Target: a nuclear transport factor 2 family protein from Sphingobacteriaceae.

Target sequence: MKQFLLSALLAASVCIPSGIAQPAKKASSPSSKTLYSTIMAMDKQVFDAYNNCDLKKFDDYFTRDVEFFHDRTGRTESRHDLMKTMKSLCESGGMRRVLVSAKVYPLDFYGALEIGTHRFYKIVNGKKQAAGSAKFINVWKHDDDKWQIARVISYDHD

Starting binder: SEAEIERQMSETRGKIIQVVKAMDEVAAAAAAAGEDDDDEDSESAKRRRALMNELIPLLLYLAKKLPELDELQ

In silico complex, binder last:
Amino acid sequence: MKQFLLSALLAASVCIPSGIAQPAKKASSPSSKTLYSTIMAMDKQVFDAYNNCDLKKFDDYFTRDVEFFHDRTGRTESRHDLMKTMKSLCESGGMRRVLVSAKVYPLDFYGALEIGTHRFYKIVNGKKQAAGSAKFINVWKHDDDKWQIARVISYDHD
Amino acid sequence: SEAEIERQMSETRGKIIQVVKAMDEVAAAAAAAGEDDDDEDSESAKRRRALMNELIPLLLYLAKKLPELDELQ
């Protein structure tokens, strides 16, 4: 009876250590497919807010200290500048952004890089009017289950 | 070569992580000091812009090199 109970405890102990030792790769960052889907969902939400002129929701997707660099002007814009521009844009009928393509890369323990191309248009007299295109880089910060854009590079404008 | 491109990209990603962590430290220190987020002439704002100037070429370098790596695969 005592040997049977000891054998059962040893079997349970051996299984527990073996199970723990096996998942060395499970401690790694999320797969690129999972991260890609996450950032594409975040990109959609922030730019749905942009496209609908939901300024409060749009603002929530940026860090307090976010900065934007535009290669065309060489100017770096603050969060304050971004929100002033967005308010003015929405008062003048808004702008529509379309994501053309993006690739997503991890920034280990910080967040992610999103690198892609997007286009802009306005609706004028019921018709789409092209308003430019550019390449972009978004630095996404992941903090307390929240994703926010911390830095933006806009380049190769057409 | 593919191996050299991968090494350069890994090194550049490491530098990017260092810069963005430094930006977070500047933001945290400014918040602890009660600084106005809109004060673009503060010492924290000047430090943030300097870090942004370090970050821009690193990000553009990665964006340039990624198509080269994809083509090699």

All structures and binding outcomes here are computed predictions, with no affinity measurements behind them.

## Round 1

The starting binder is the first reference. Its loop residue D37 forms a salt bridge with target R64, and L59, in helix 2, packs against target L113, I137, V139 and I153. Could D37E with L59A cost the binder some grip?

Result: Yes, the predicted grip loosens greatly. E37 keeps the bridge, but A59 reaches only I137. Leaving this hydrophobic patch underfilled is the likelier cause.

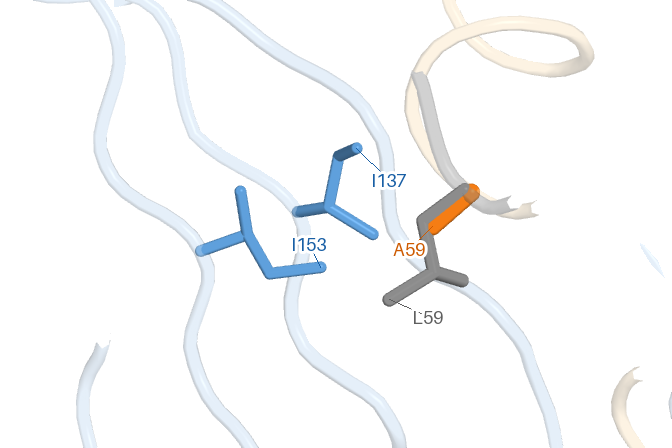
L59A near target I137 and I153, with the old binder overlaid on the new pose (old side chain gray, new orange, target blue). Here and below, any dashes link polar atoms that lie close in one sampled model; the text follows the consensus of the predictions, so the two can differ.

## Round 2

In helix 1, binder R13 grazes target P106, and A27 rests against target D65. Would a variant with R13M and A27W outcompete the reference?

Result: No, it is predicted to lose by a wide margin. M13 meets target Y105 and W27 meets R64 and D65, but binder I16 and L59 lose their contacts with target L107 and L113, respectively. The bulky tryptophan may disturb how the helices sit.

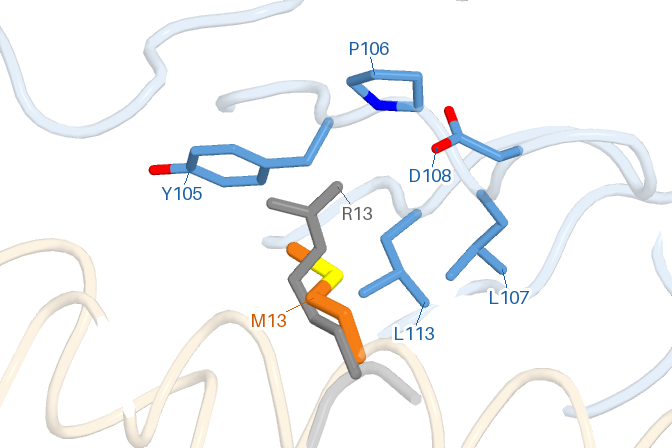
R13M with target Y105, P106, L107, D108 and L113.

## Round 3

Binder E40, in the loop, lies near the like-charged target D81, while N53, in helix 2, has no lasting contact. Is E40K with N53D an upgrade?

Result: Yes, a predicted upgrade, and it becomes the reference. K40 forms a salt bridge with target D81, and D53 with target R75. The pose shifts, and binder R49 pairs with target E77. Better charge matching probably explains the gain.

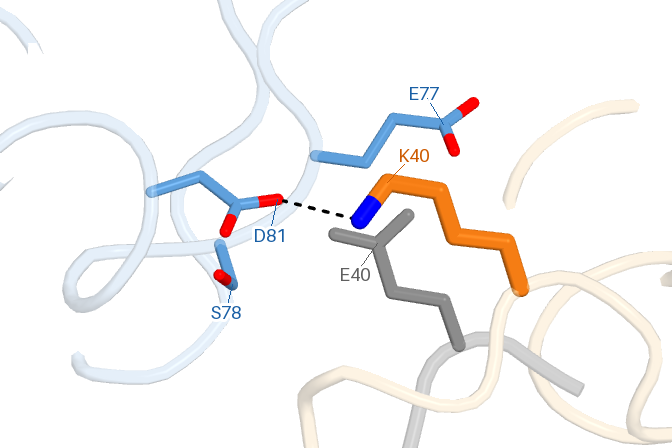
E40K with target E77, S78 and D81.

## Round 4

Binder K40 and D53 pair with target D81 and R75. Do K40E and D53Y together rate as positive, negative or null for affinity?

Result: Negative, by prediction. E40 has no stable partner, while Y53 packs against target F69 and hydrogen bonds to the G74 backbone. These contacts apparently cannot replace both salt bridges and the one from binder R49, which also goes.

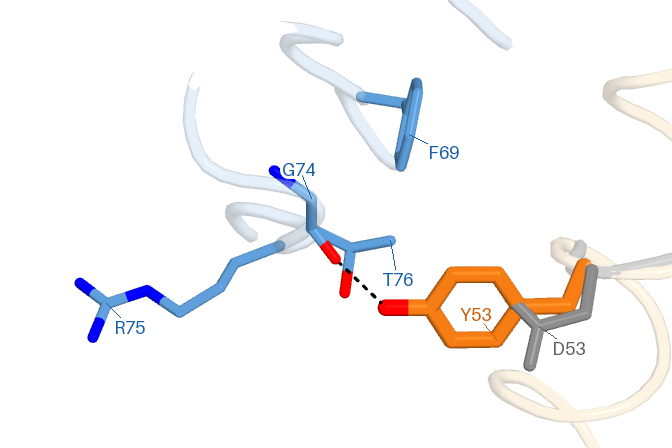
D53Y with target F69, G74, R75 and T76.

## Round 5

In helix 1, binder E11 makes no regular contact, and I17 touches target L107. Can I order E11I with I17Y without worrying about losing binding?

Result: Yes, predicted binding holds steady, though the reference stays. I11 remains off the interface, and Y17 trades L107 for target F109 and Y110, seemingly an even exchange of hydrophobic contacts.

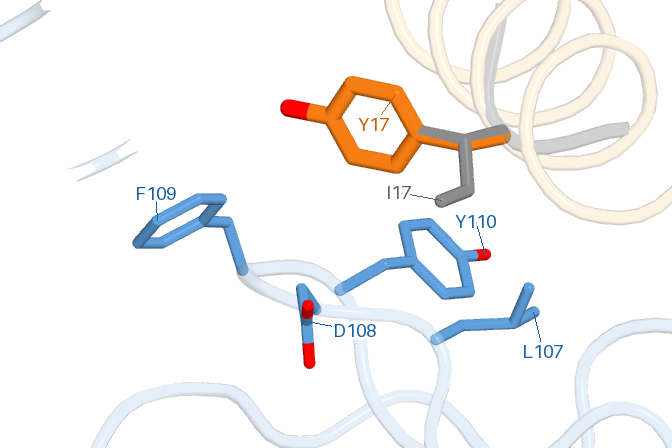
I17Y with target L107, D108, F109 and Y110.

## Round 6

Binder D24, in helix 1, forms a salt bridge with target K141 and sits near target D65, which binder A27 touches. Could D24I with A27H loosen the grip?

Result: Yes, the modelled grip is far weaker. I24 packs against target Y110 but cannot pair with K141, H27 only brushes D65, and the pose moves. The lost charge, extra bulk at 27, or both could be responsible.

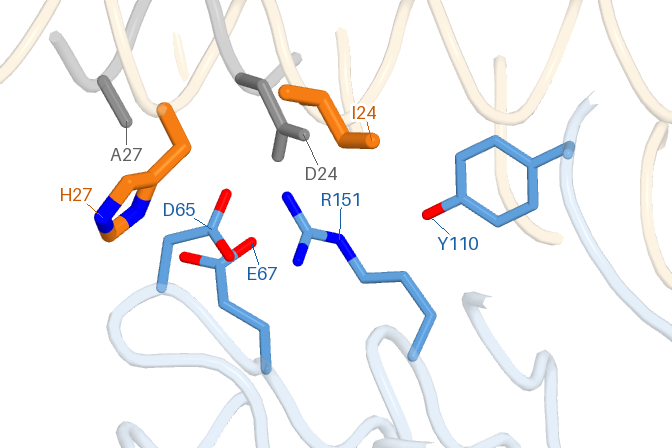
D24I and A27H with target D65, E67, Y110 and R151, the old binder overlaid on the new pose.

## Round 7

Binder A31, in helix 1, has no consistent contact, and A63, in helix 2, touches target I137. Would a variant with A31Y and A63E outcompete the reference?

Result: Yes, it is predicted to win and takes over as the reference. Y31 lies against target R64 and D65, hydrogen bonding to the D65 backbone. E63 packs against target I115, I137 and Y155, forms a salt bridge with K135 and hydrogen bonds to Y155. Both longer side chains reach partners that alanine cannot, so either may contribute.

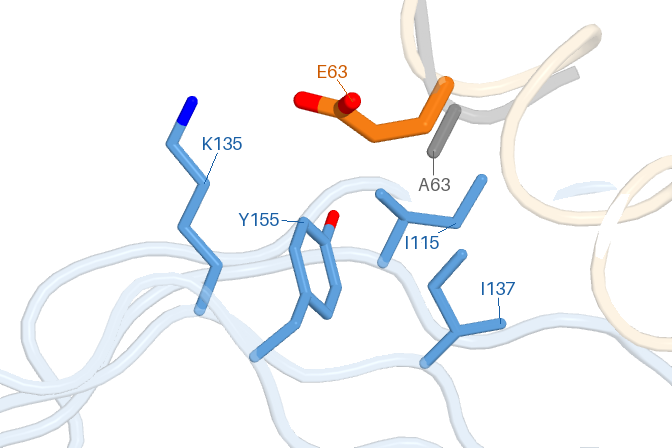
A63E with target I115, K135, I137 and Y155.

## Round 8

Binder M23, in helix 1, lies against target E67 and R151, and D53 pairs with target R75. Is M23F with D53S an upgrade?

Result: No, a large predicted downgrade. F23 keeps only R151, S53 has no partner, and binder K21 and D24 lose touch with target Y110. As in round 4, losing the acid at 53 may matter, though the rigid ring at 23 could also fit poorly.

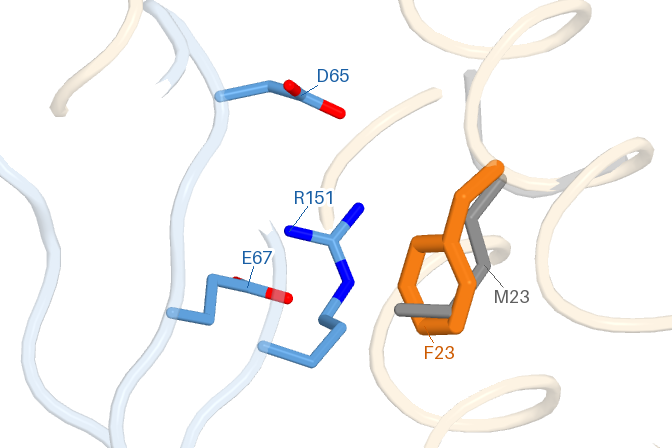
M23F with target D65, E67 and R151.

## Round 9

Binder A27 touches target D65, and L62, in helix 2, just reaches target L113. Do A27S and L62H together rate as positive, negative or null for affinity?

Result: Positive, by prediction, and the pair is carried forward. S27 adds a hydrogen bond to D65 with little extra bulk, while H62 packs against target Y105, L113 and I115. Both plausibly improve the fit, but their shares cannot be separated.

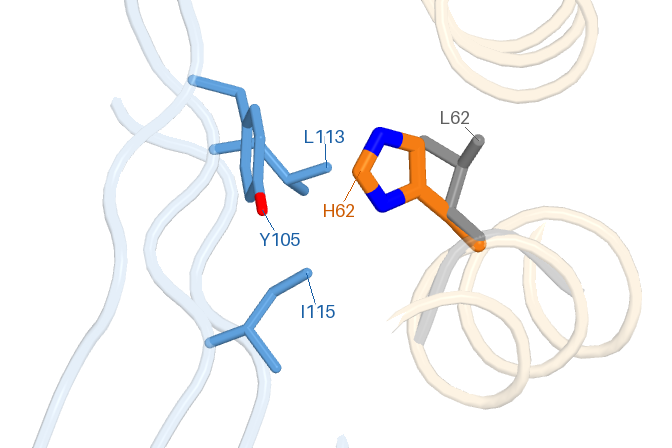
L62H with target Y105, L113 and I115.

## Round 10

Binder R13 now lies against target Y105 and L107 and hydrogen bonds to the P106 backbone. Binder E63 anchors to target K135 and Y155. Can I order R13E with E63Y without risking binding?

Result: No, predicted binding drops sharply. The variant has no reliable modelled placement, so its contacts are unknown. Removing two polar anchors at once is a plausible cause.

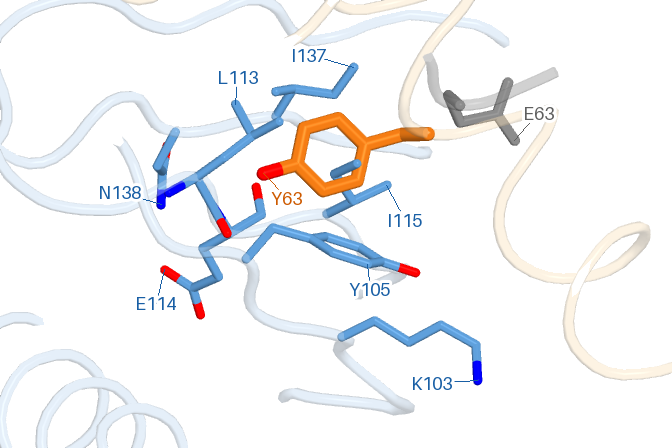
E63Y overlaid on the reference pose, with target K103, Y105, L113, I115 and I137.

## Round 11

Binder D38, in the loop, hydrogen bonds to target H80 and sits near D81. Binder L59 packs against target I137, V139 and I153. Could D38A with L59I cost some grip?

Result: Yes, the predicted grip loosens. A38 loses H80, I59 misses V139, and binder L60 loses target I153. Isoleucine branches nearer the backbone and may fill this patch less well than leucine, although the lost hydrogen bond could matter too.

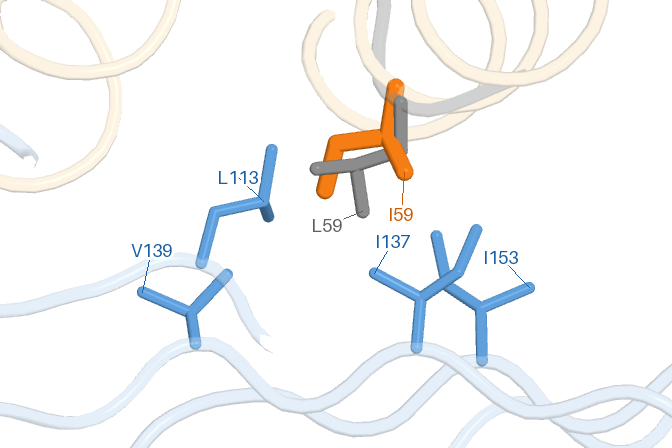
L59I with target L113, I137, V139 and I153.

## Round 12

Binder V20, in helix 1, touches target Y110, and R48, in helix 2, pairs with target E67. Would a variant with V20L and R48H outcompete the reference?

Result: Plausibly not; the predictions are evenly matched, and the reference stays. L20 also reaches target V139, and H48 hydrogen bonds to target D65 and E67. These gains may offset losing the salt bridge and binder D24's hydrogen bond to Y110.

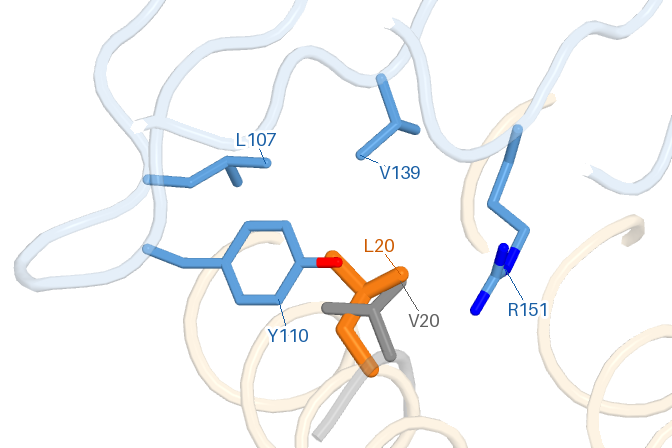
V20L with target L107, Y110, V139 and R151.

## Round 13

Binder A3 and T12, in helix 1, make no sustained contact with the target. Is A3S with T12V an upgrade?

Result: No, more of a predicted sidegrade, and it is not kept. Neither new side chain engages the target, which probably explains the tie.

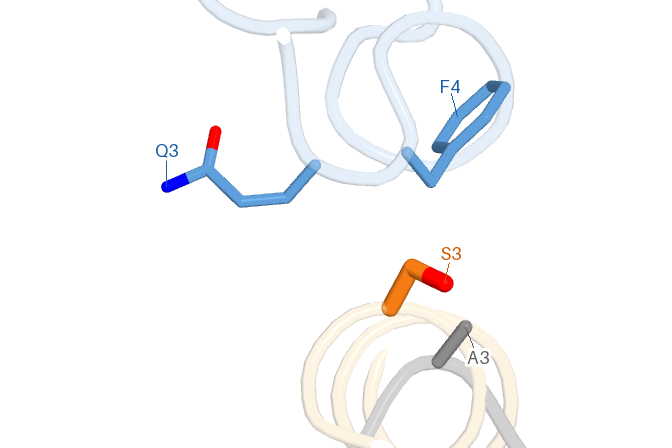
A3S with target Q3 and F4.

## Round 14

Binder S27 hydrogen bonds to target D65, and E63 engages target K135 and Y155. Do S27D and E63Y together rate as positive, negative or null for affinity?

Result: Strongly negative, by prediction. D27 gains a salt bridge with target R64 but puts a negative charge beside D65. Y63 packs well and hydrogen bonds to the target G116 backbone, yet loses the K135 bridge and the Y155 hydrogen bond. Repulsion and the lost anchor may both count.

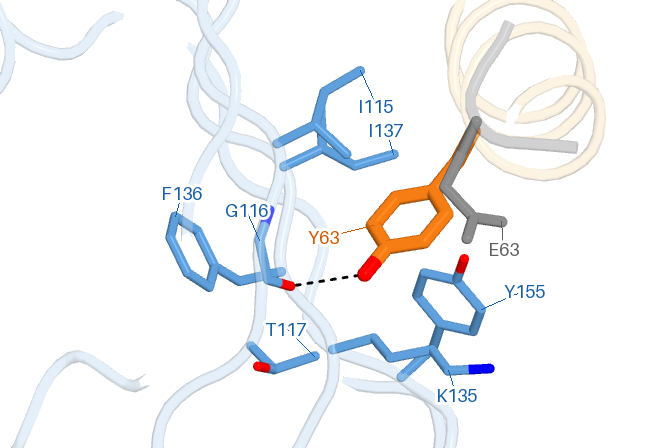
E63Y with target I115, G116, K135, I137 and Y155.

## Round 15

In helix 2, binder I56 touches target F69, and L66 lies against target K103, Y105 and I115. Can I order I56M with L66E without worrying about losing binding?

Result: Yes, binding is expected to hold steady, and the reference is unchanged. M56 adds target I153, while E66 keeps all three neighbours and hydrogen bonds to Y105. Preserving the packing seems to suffice.

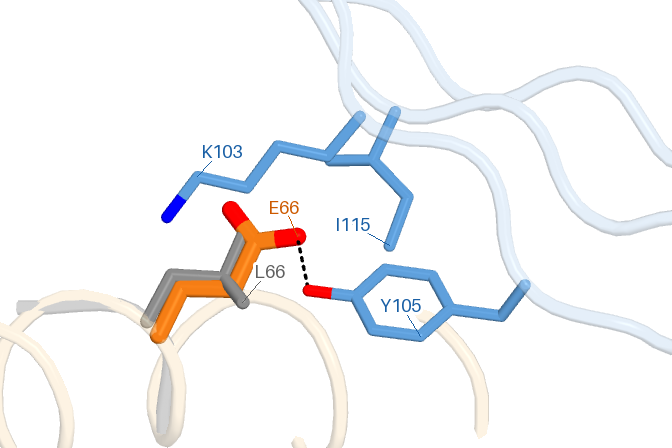
L66E with target K103, Y105 and I115.

## Round 16

Binder M52, in helix 2, touches target E67, and L66 contacts target K103, Y105 and I115. Could M52F with L66V loosen the grip?

Result: No, the predicted grip stays about the same, and the pair is not adopted. F52 spreads across target E67, F68, F69 and R151, while V66 loses I115. The changes may cancel, or both sites may simply be tolerant.

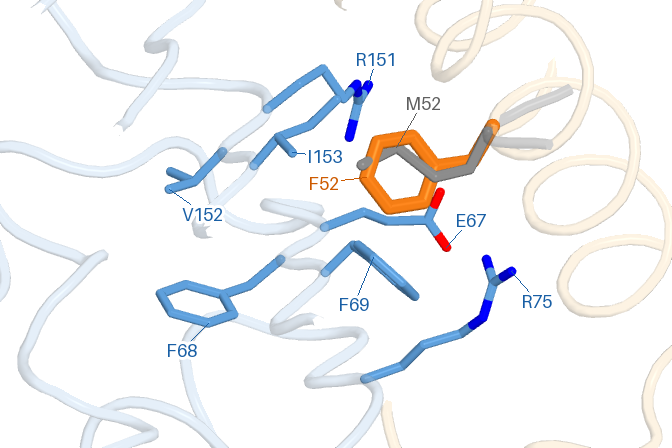
M52F with target E67, F68, F69 and R151.

## Round 17

Binder D24 forms salt bridges with target K141 and R151 and hydrogen bonds to Y110, while binder R48 pairs with target E67. Would a variant with D24Y and R48L outcompete the reference?

Result: No, it is predicted to lose heavily, and its placement is too uncertain to read contacts from. Both mutations remove charge pairs, probably leaving charged target groups without partners.

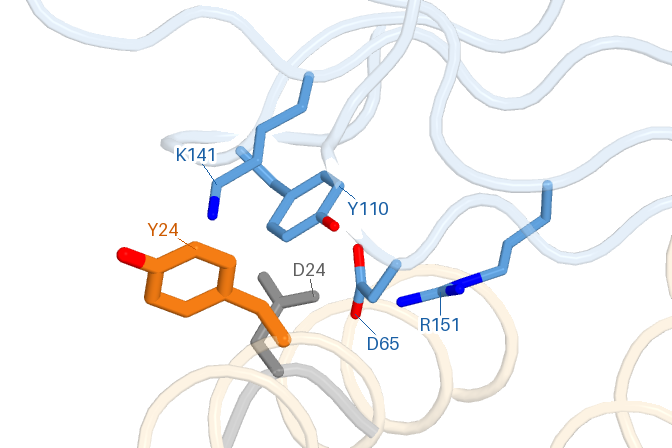
D24Y overlaid on the reference pose, with target D65, Y110, K141 and R151.

## What the target wants

The best design is the round 9 variant, carrying A27S, A31Y, E40K, N53D, L62H and A63E. It has a confidently modelled interface and is predicted to bind far better than the start.

Final binder: SEAEIERQMSETRGKIIQVVKAMDEVSAAAYAAGEDDDDKDSESAKRRRALMDELIPLLLYHEKKLPELDELQ

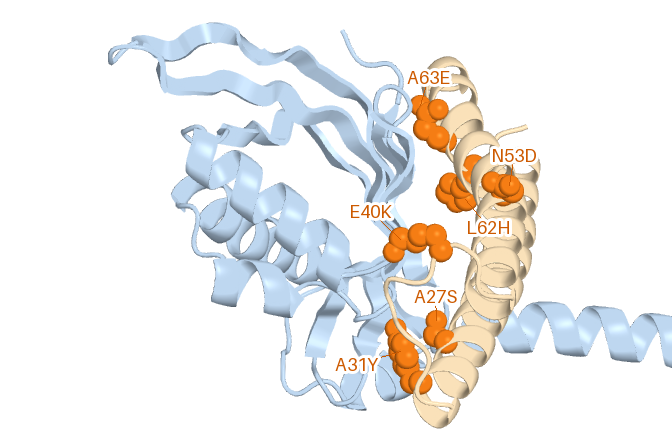
The final complex, target pale blue and binder pale orange, with side chains that differ from the start as orange spheres.

Because mutations come in pairs, each preference is an inference. The predictions favor a hydrophobic centre, with binder L59 on target I137, V139 and I153, L60 beside it, and H62 reaching target Y105, L113 and I115.

Around that centre they favor matched charges: binder D24 with target K141 and R151, K40 with D81, D53 with R75, and E63 with K135. Near target D65, they favor a small, neutral hydrogen bond donor at binder 27 and tyrosine at 31. Binder R13 and M23 are best kept, and position 48 appears to need a polar partner for target E67. Binder positions 17, 20, 52, 56 and 66 tolerate the substitutions tried, without a predicted gain.

The predictions argue against shrinking or reshaping binder L59, placing bulk or negative charge at 27, and replacing the acids at 24, 53 or 63 with uncharged side chains, even ones that add packing.